The target was a phosphoesterase from Ruminococcus.

Target sequence: MRIVVFSDTHGNYAAMHKIIKRNGDADLFVFLGDGLSEFRKLKAHYLDNTMICVKGNCDYDKELPESMVYVLPDGKRMFLAHGDKWGVNFSVENIYEKAKEEECQFALFGHTHKRFYEQRGTMMILNPGSAGQPRDGKPPCYAWLDITPMGVIYNYVDL

Starting minibinder sequence: GLRLYRVRYRPIDEDGREILEDDPDYKEKAEGVNVVMVGPAVDADEARRIAEENIPRVNRILMEALGLAEPLRFRPDPELLQ

Predicted complex (target, then binder):
């Protein structure tokens, strides 16, 4: 199962289009926030692709969640959050603890505009970086995950 | 028993040498390629073998996403994850 994860596009609709076009065979697209109005246009344009999102700190919507647990077809669970209300600028501990409580194998977050990866036991904690405004001295990017019976493959892709 | 391994897919040239930042081919064949597998294995040799078996799948994804004309070459490099 292939999952494309992107975040913090901050109005860069061209980057969003590029991500979808380059990954047309992905099973799921996950947007971790801070670009909601552009994401809505994207989702309306690409009706045949499965896309989910959480709300970021720059997004204004009363009905969208700030976090969620998404259950994959194989029963694996993903904790999704933008991260601004979880203190991710200081550490991943609060996201990790919530994801562990929810029995998740993945904790995906954004907000920092920095790529991040850490493995804690069987849990993968990952930030795809910023597709619009990176703050880690690297190009704008997104990530993909490929969940296989033998393991999880991941990669950061420069835009 | 099974242990958790992290296997980095290191880009290599036709001679099997790792393509590092000072290589003239770095920008074409290695820059921005940071592919990693995490999974269970009984030892590092098994982890490497599983990662090797996935190279065609990794290339299929990368060739589409990056517009590559030819597959990249990799040396899987396992590390026991603590």
């Amino acid at each position: 199962m292939r999952i494309v994860v992107f975040s913090d596009t901050h109005g860069n609709y061209a980057a969003m289009h590029k991500i979808i076009k380059r990954n047309g065979d992905a099973d799921l697209f996950v947007f971790l926030g801070d670009g909601l109005s552009e994401f809505r246009k994207l989702k309306a344009h690409y009706l045949d692709n499965t896309m989910i999102c959480v709300k970021g700190n720059c997004d204004y919507d009363k009905e969208l969640p700030e976090s969620m647990v998404y259950v994959l077809p194989d029963g694996k669970r993903m904790f999704l959050a933008h991260g601004d209300k979880w203190g991710v600028n200081f550490s991943v501990e609060n996201i990790y603890e919530k994801a562990k409580e929810e029995e998740c194998q993945f904790a995906l977050f954004g907000h920092t505009h920095k790529r991040f990866y850490e493995q804690r036991g069987t849990m993968m904690i990952l930030n795809p970086g910023s597709a619009g405004q990176p703050r880690d001295g690297k190009p704008p990017c997104y990530a993909w995950l490929d969940i296989t019976p033998m393991g999880v493959i991941y990669n950061y892709v420069d835009l | 028993g099974l242990r958790l391994y992290r296997v980095r897919y290191r880009p290599i040239d036709e001679d099997g040498r790792e393509i590092l930042e000072d290589d003239p081919d770095y920008k074409e064949k290695a820059e921005g390629v940071n592919v990693v597998m995490v999974g269970p294995a009984v030892d590092a040799d098994e982890a490497r073998r599983i990662a090797e078996e996935n190279i065609p799948r990794v290339n299929r994804i990368l060739m589409e996403a990056l517009g590559l004309a030819e597959p990249l070459r990799f040396r899987p490099d396992p590390e026991l994850l603590q």

All structures and binding outcomes described here were predicted by computer, and none was measured.

The first variant carried Val38Ala, in the binder's second strand, where valine rested against target Gln119 and paired through its backbone with target Val152. The substitution was predicted to be severely damaging. No reliable bound arrangement emerged. Alanine can make the same backbone hydrogen bond, so the loss probably reflected its smaller packing surface or lower preference for strands.

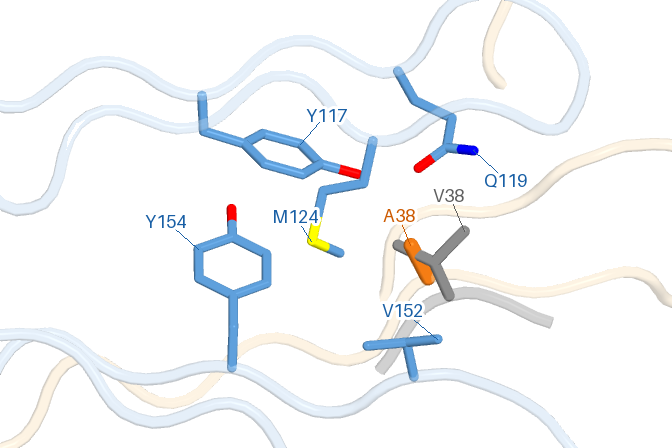
Val38Ala near target Gln119, Met124 and Val152, with the old side chain gray, the new one orange and target residues blue. Only one of the repeated predictions is pictured each time, with dashes for its possible hydrogen bonds; the text counts only contacts that most of the models share.

Ala65Lys changed a residue in the binder's second helix whose backbone hydrogen-bonded to target Arg22. Predicted binding was weaker. The lysine hydrogen-bonded to target Arg22 and Asn23 and formed a salt bridge with Asp25, but also approached target Arg2. Repulsion there, or the cost of confining a long side chain, may have outweighed the gains.

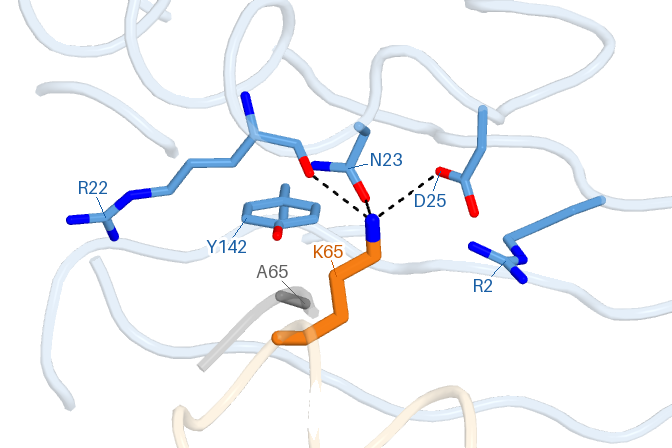
Ala65Lys among target Arg2, Arg22, Asn23 and Asp25.

Ile61Val was combined with Leu81Thr. In the second helix, Ile61 lay against target Arg2, Trp144 and Asp146, while the binder's loop residue Leu81 touched target Gln119. The pair was predicted to be tolerated, without a gain, and was not kept. Valine still reached Arg2 and Trp144, and threonine made no lasting contact, suggesting that the lost packing was dispensable.

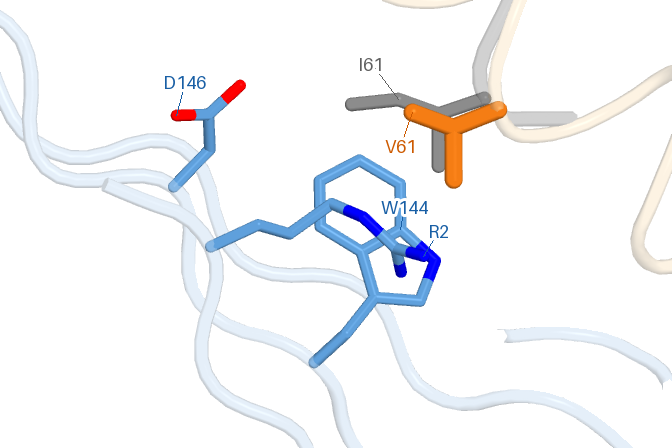
Ile61Val beside target Arg2, Trp144 and Asp146.

The next variant paired Val35Tyr with Ala65Gly. Val35, in the loop before the second strand, met target Asn155 through packing and a backbone hydrogen bond, and Ala65 bonded to target Arg22. Predicted affinity was far lower, and the binder could not be placed with confidence. Tyrosine may have crowded the interface, or glycine may have loosened the helix, but their effects could not be separated.

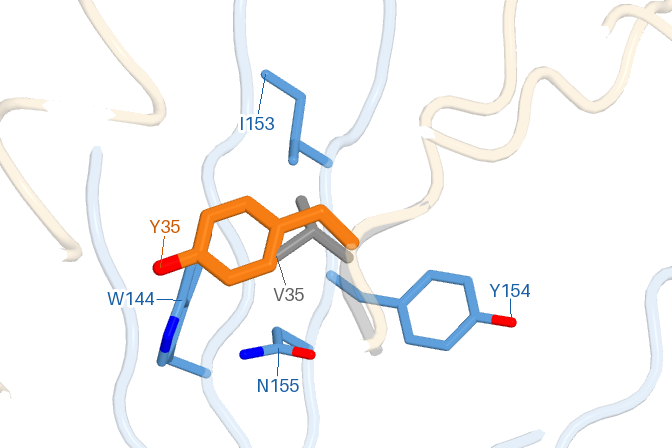
Val35Tyr near target Trp144, Ile153 and Asn155.

Asn34Leu and Val35Asn altered adjacent loop residues, both hydrogen-bonded through their backbones to target Asn155. Together they were predicted to impair binding. Leu34 preserved its backbone bond, and Asn35 still touched and hydrogen-bonded to Asn155, so the contacts offered no clear explanation.

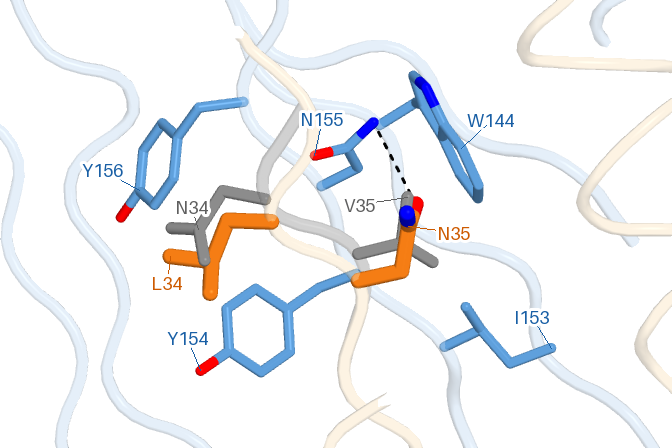
Asn34Leu and Val35Asn alongside target Trp144, Asn155 and Tyr156.

Asn34Ile changed only the first of those residues, whose link to target Asn155 ran through its backbone. Predicted affinity was lower. Isoleucine kept that link, but the binder's neighboring Val35 lost its own backbone bond to Asn155. A side chain that branches close to the backbone may have disfavored a loop shape that asparagine readily adopts.

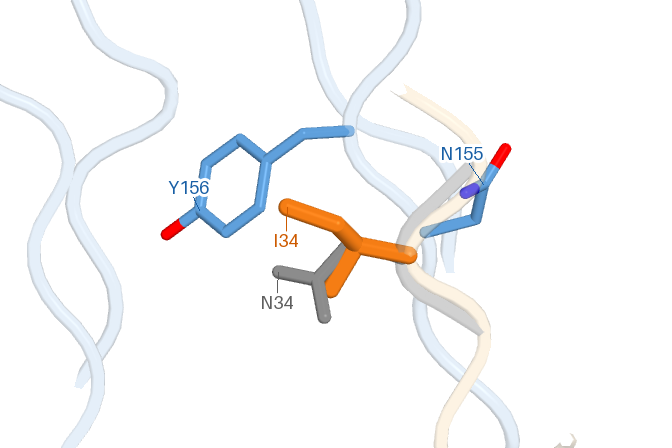
Asn34Ile next to target Asn155 and Tyr156.

Asn54Tyr replaced a second-helix residue that leaned on target Ile153. It was predicted to be highly advantageous, and this variant became the parent sequence. Tyrosine hydrogen-bonded to target Thr148 and lay across Thr148, Met150 and Ile153, while binder Met37 gained contact with target Met150 and Gly151. The ring probably covered a largely nonpolar patch for which asparagine was too short and too polar.

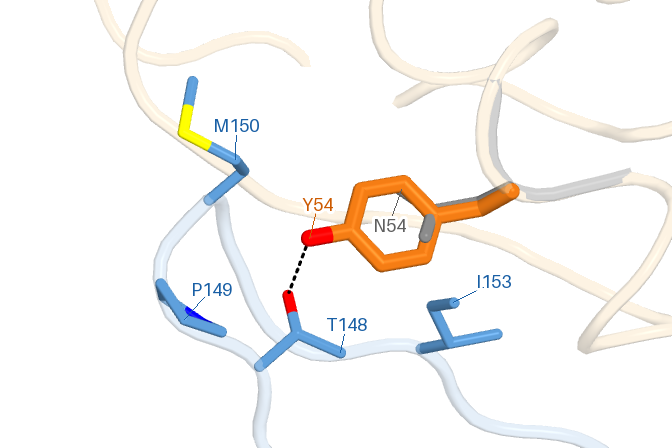
Asn54Tyr with target Thr148, Pro149, Met150 and Ile153.

Glu64Gln and Ala65Thr were made together, farther along that helix. Glu64 sat near the similarly negative target Asp25, and in this parent Ala65 only grazed target Arg22, Asn23 and Tyr142. Predicted binding was stronger, and both substitutions joined Tyr54 in the parent sequence. Glutamine hydrogen-bonded to Asp25, whereas threonine made only glancing contacts. Exchanging charge repulsion for a hydrogen bond was the likeliest explanation, although neither substitution was tested alone.

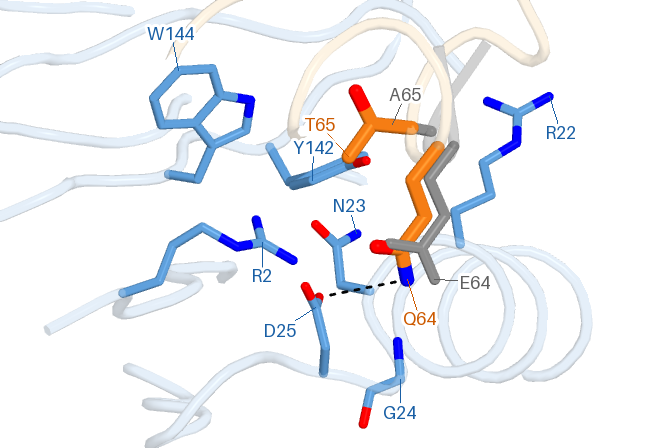
Glu64Gln and Ala65Thr near target Arg22, Asn23, Asp25 and Tyr142.

Ile61Ser put a small polar residue where isoleucine met target Arg2, Trp144 and Asp146. Relative to the new parent, it was predicted to be damaging. Serine retained only the Trp144 contact, though binder Thr65 now reached target Val157. Since valine had been tolerated earlier, the position seemed to need nonpolar bulk against the tryptophan ring and the arginine's hydrocarbon stem.

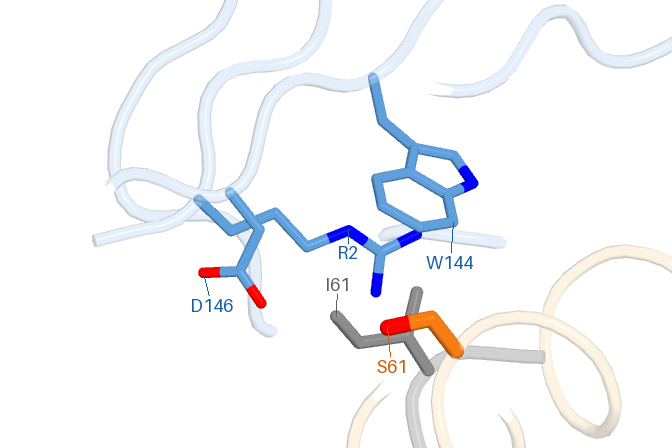
Ile61Ser facing target Arg2, Trp144 and Asp146.

Val35Ile came with Val38Thr. In the parent, Val35 touched target Trp144 and Asn155, with a backbone bond to the latter, and Val38 engaged target Gln119 and Val152. This combination was predicted to impair binding. Ile35 kept its packing but lost its hydrogen bond, while Thr38 stayed bonded to Val152 but lost Gln119. A hydrogen bond from binder Arg6 to target Tyr154 also disappeared. Extra bulk at position 35 or polarity at 38 could have been responsible.

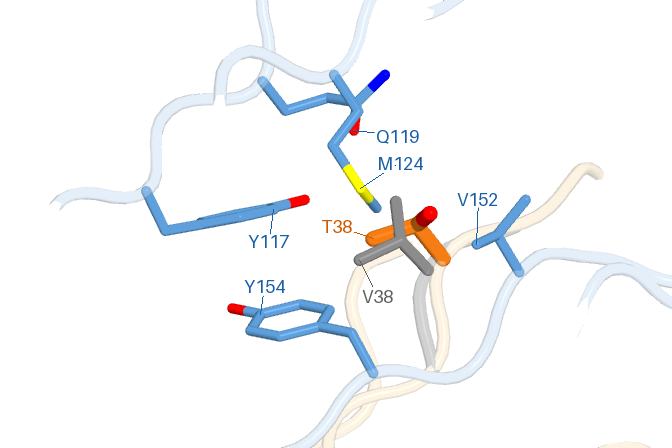
Val38Thr among target Gln119, Met124, Val152 and Tyr154.

Another variant joined Val36Leu to Thr65Phe. In the second strand, Val36 rested on target Tyr154 and paired with its backbone, while Thr65 skimmed the target surface around Arg22. Predicted binding was weaker. Leucine preserved the Tyr154 contacts, and phenylalanine settled against target Arg22 and Val157. However, binder Gln64 and Arg6 lost their hydrogen bonds to the target, and binder Ile61 parted from target Asp146. The ring may have displaced the helix, though leucine could also have contributed.

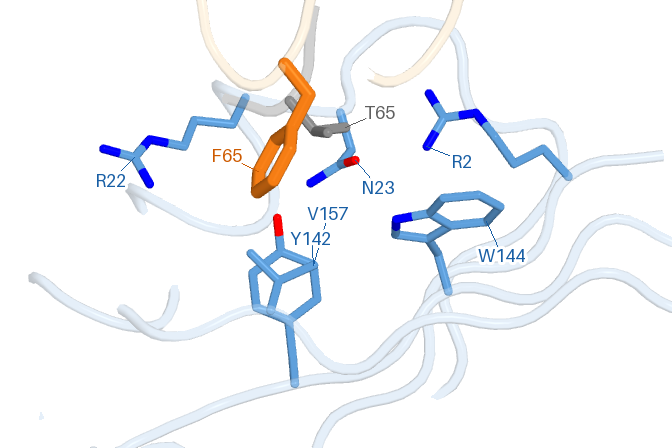
Thr65Phe near target Arg22, Tyr142, Trp144 and Val157.

Val35Trp and Leu81Ser replaced the valine beside target Trp144 and Asn155 and the leucine beside target Gln119. Predicted affinity was much lower. Tryptophan merely brushed target Ile153, and serine had no persistent partner. Because losing the Leu81 contact had been tolerated before, an oversized residue at position 35 was the more plausible cause.

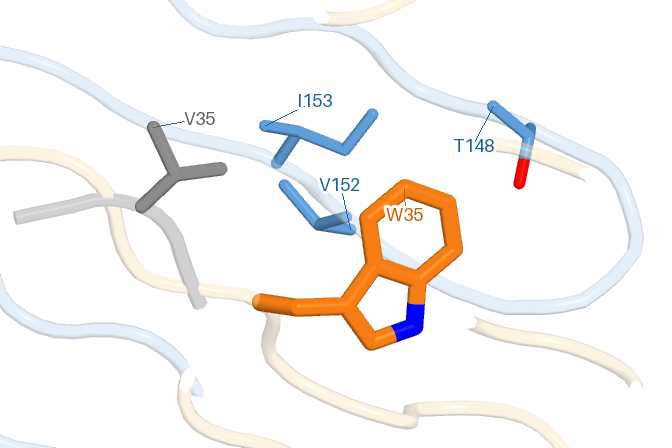
Val35Trp near target Thr148, Val152 and Ile153, with the old binder overlaid on the new pose.

Val36Ile and Tyr54Phe changed the strand residue paired with target Tyr154 and the ring that covered target Thr148, Met150 and Ile153. Predicted binding was essentially unchanged, and the parent was retained. Isoleucine reproduced valine's contacts, and phenylalanine kept the ring's packing without the hydrogen bond to Thr148. This suggested that tyrosine's benefit came mostly from its ring rather than its hydroxyl.

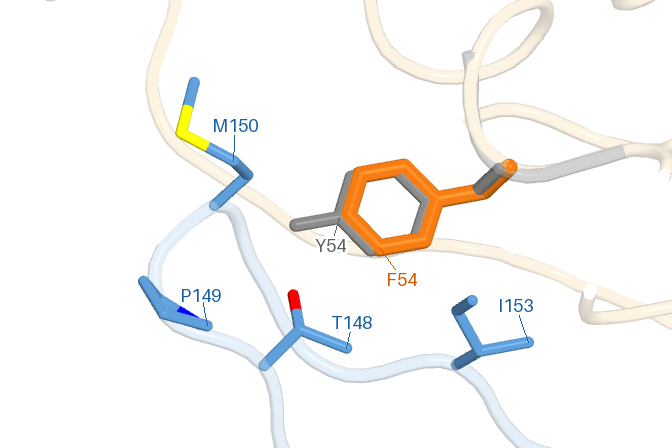
Tyr54Phe beside target Thr148, Met150 and Ile153.

Arg57Leu replaced a second-helix arginine that formed a salt bridge with target Asp146. The substitution was predicted to be tolerated but was not carried forward. Leucine made only faint contact with target Asp146, Thr148 and Ile153. The bridge apparently added little, perhaps because pairing the charges barely repaid the cost of drawing them away from water.

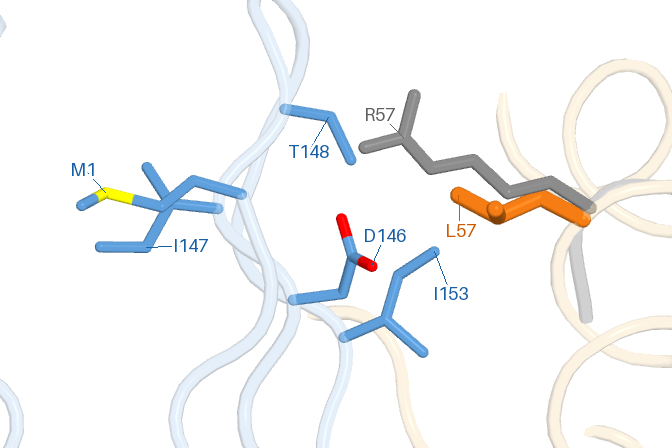
Arg57Leu near target Asp146, Thr148 and Ile153.

Leu4Tyr and Pro40Leu lay in the first and second strands, where Leu4 touched target Gln119 and Pro40 scarcely reached target Met150. Predicted affinity stayed level, leaving the parent in place. Tyrosine met target Gly121 and Thr122 instead, Leu40 remained marginal, and binder Val38 picked up target Tyr117. One set of contacts seemed to have been traded for another of similar value.

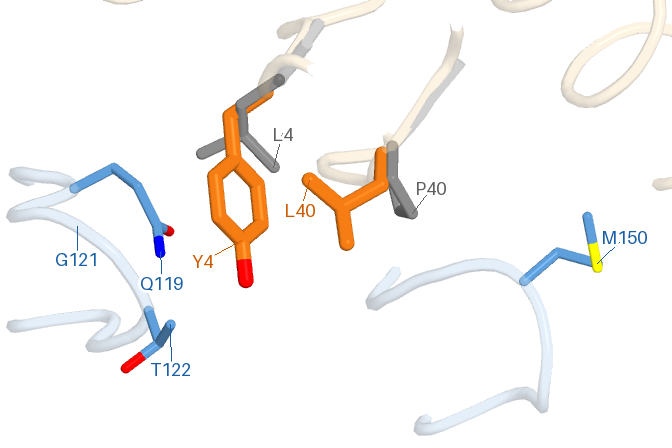
Leu4Tyr and Pro40Leu with target Gln119, Gly121, Thr122 and Met150.

Ile50His altered a second-helix residue lying against target Met150. It was predicted to be neutral and was not adopted. Histidine still touched Met150, as binder Glu53 now did, but binder Arg6 and Tyr54 lost their hydrogen bonds to the target and binder Ile61 lost target Asp146. These shifts may have been minor or may have offset one another.

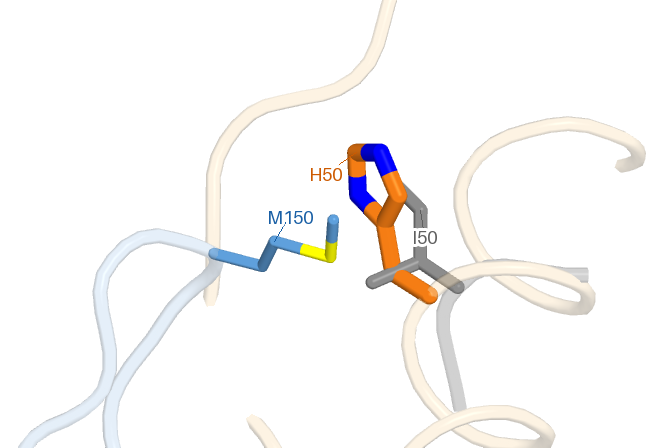
Ile50His beside target Met150.

Arg57Glu with Ile61Val reversed the charge paired with target Asp146 and shortened the side chain against target Arg2, Trp144 and Asp146. Predicted binding was about as strong as that of the parent, which was kept. Glu57 sat close to the like charge of Asp146, as binder Arg60 did to target Arg2, while valine held on to Arg2 and Trp144. Nonpolar packing appeared to matter more here than charge pairing.

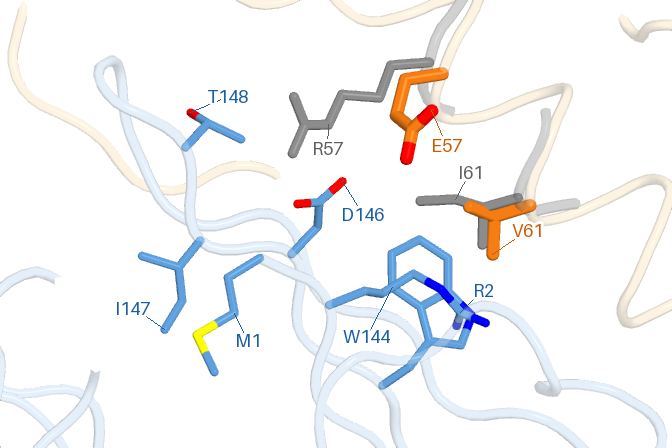
Arg57Glu and Ile61Val near target Arg2, Trp144 and Asp146.

The best design overall carried Asn54Tyr, Glu64Gln and Ala65Thr. Its interface was modelled with confidence, and its predicted binding was far stronger than that of the starting minibinder.

Final sequence: GLRLYRVRYRPIDEDGREILEDDPDYKEKAEGVNVVMVGPAVDADEARRIAEEYIPRVNRILMQTLGLAEPLRFRPDPELLQ

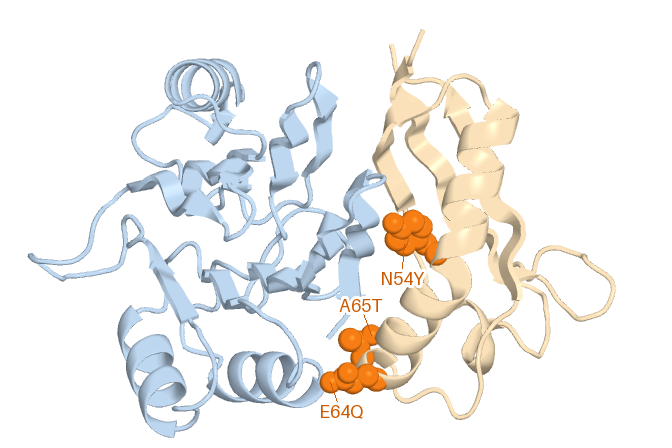
The whole final complex, with the target pale blue, the binder pale orange and side chains that differ from the start as orange spheres.

Taken together, the predictions favored a binder whose residues 34 to 38 ran along the target strand from Val152 to Asn155, held by backbone hydrogen bonds. Asparagine at binder position 34 and valine at 35 and 38 fared best, while 36 accepted valine or isoleucine. On the binder's second helix, they favored an aromatic ring at 54 over target Thr148, Met150 and Ile153, and a branched nonpolar residue at 61 against target Arg2 and Trp144. Neutral, polar Gln64 facing target Asp25 was favored in combination with the compact Thr65. Binder positions 4, 40, 50, 57 and 81 tolerated replacement in at least one variant each.

The predictions argued against isoleucine at binder position 34, alanine at 38, serine at 61 and lysine at 65. With less certainty, because the evidence came from paired substitutions, they also argued against replacing Val35, especially with an aromatic residue, and against a polar group at 38, a negative charge at 64 or a large ring at 65.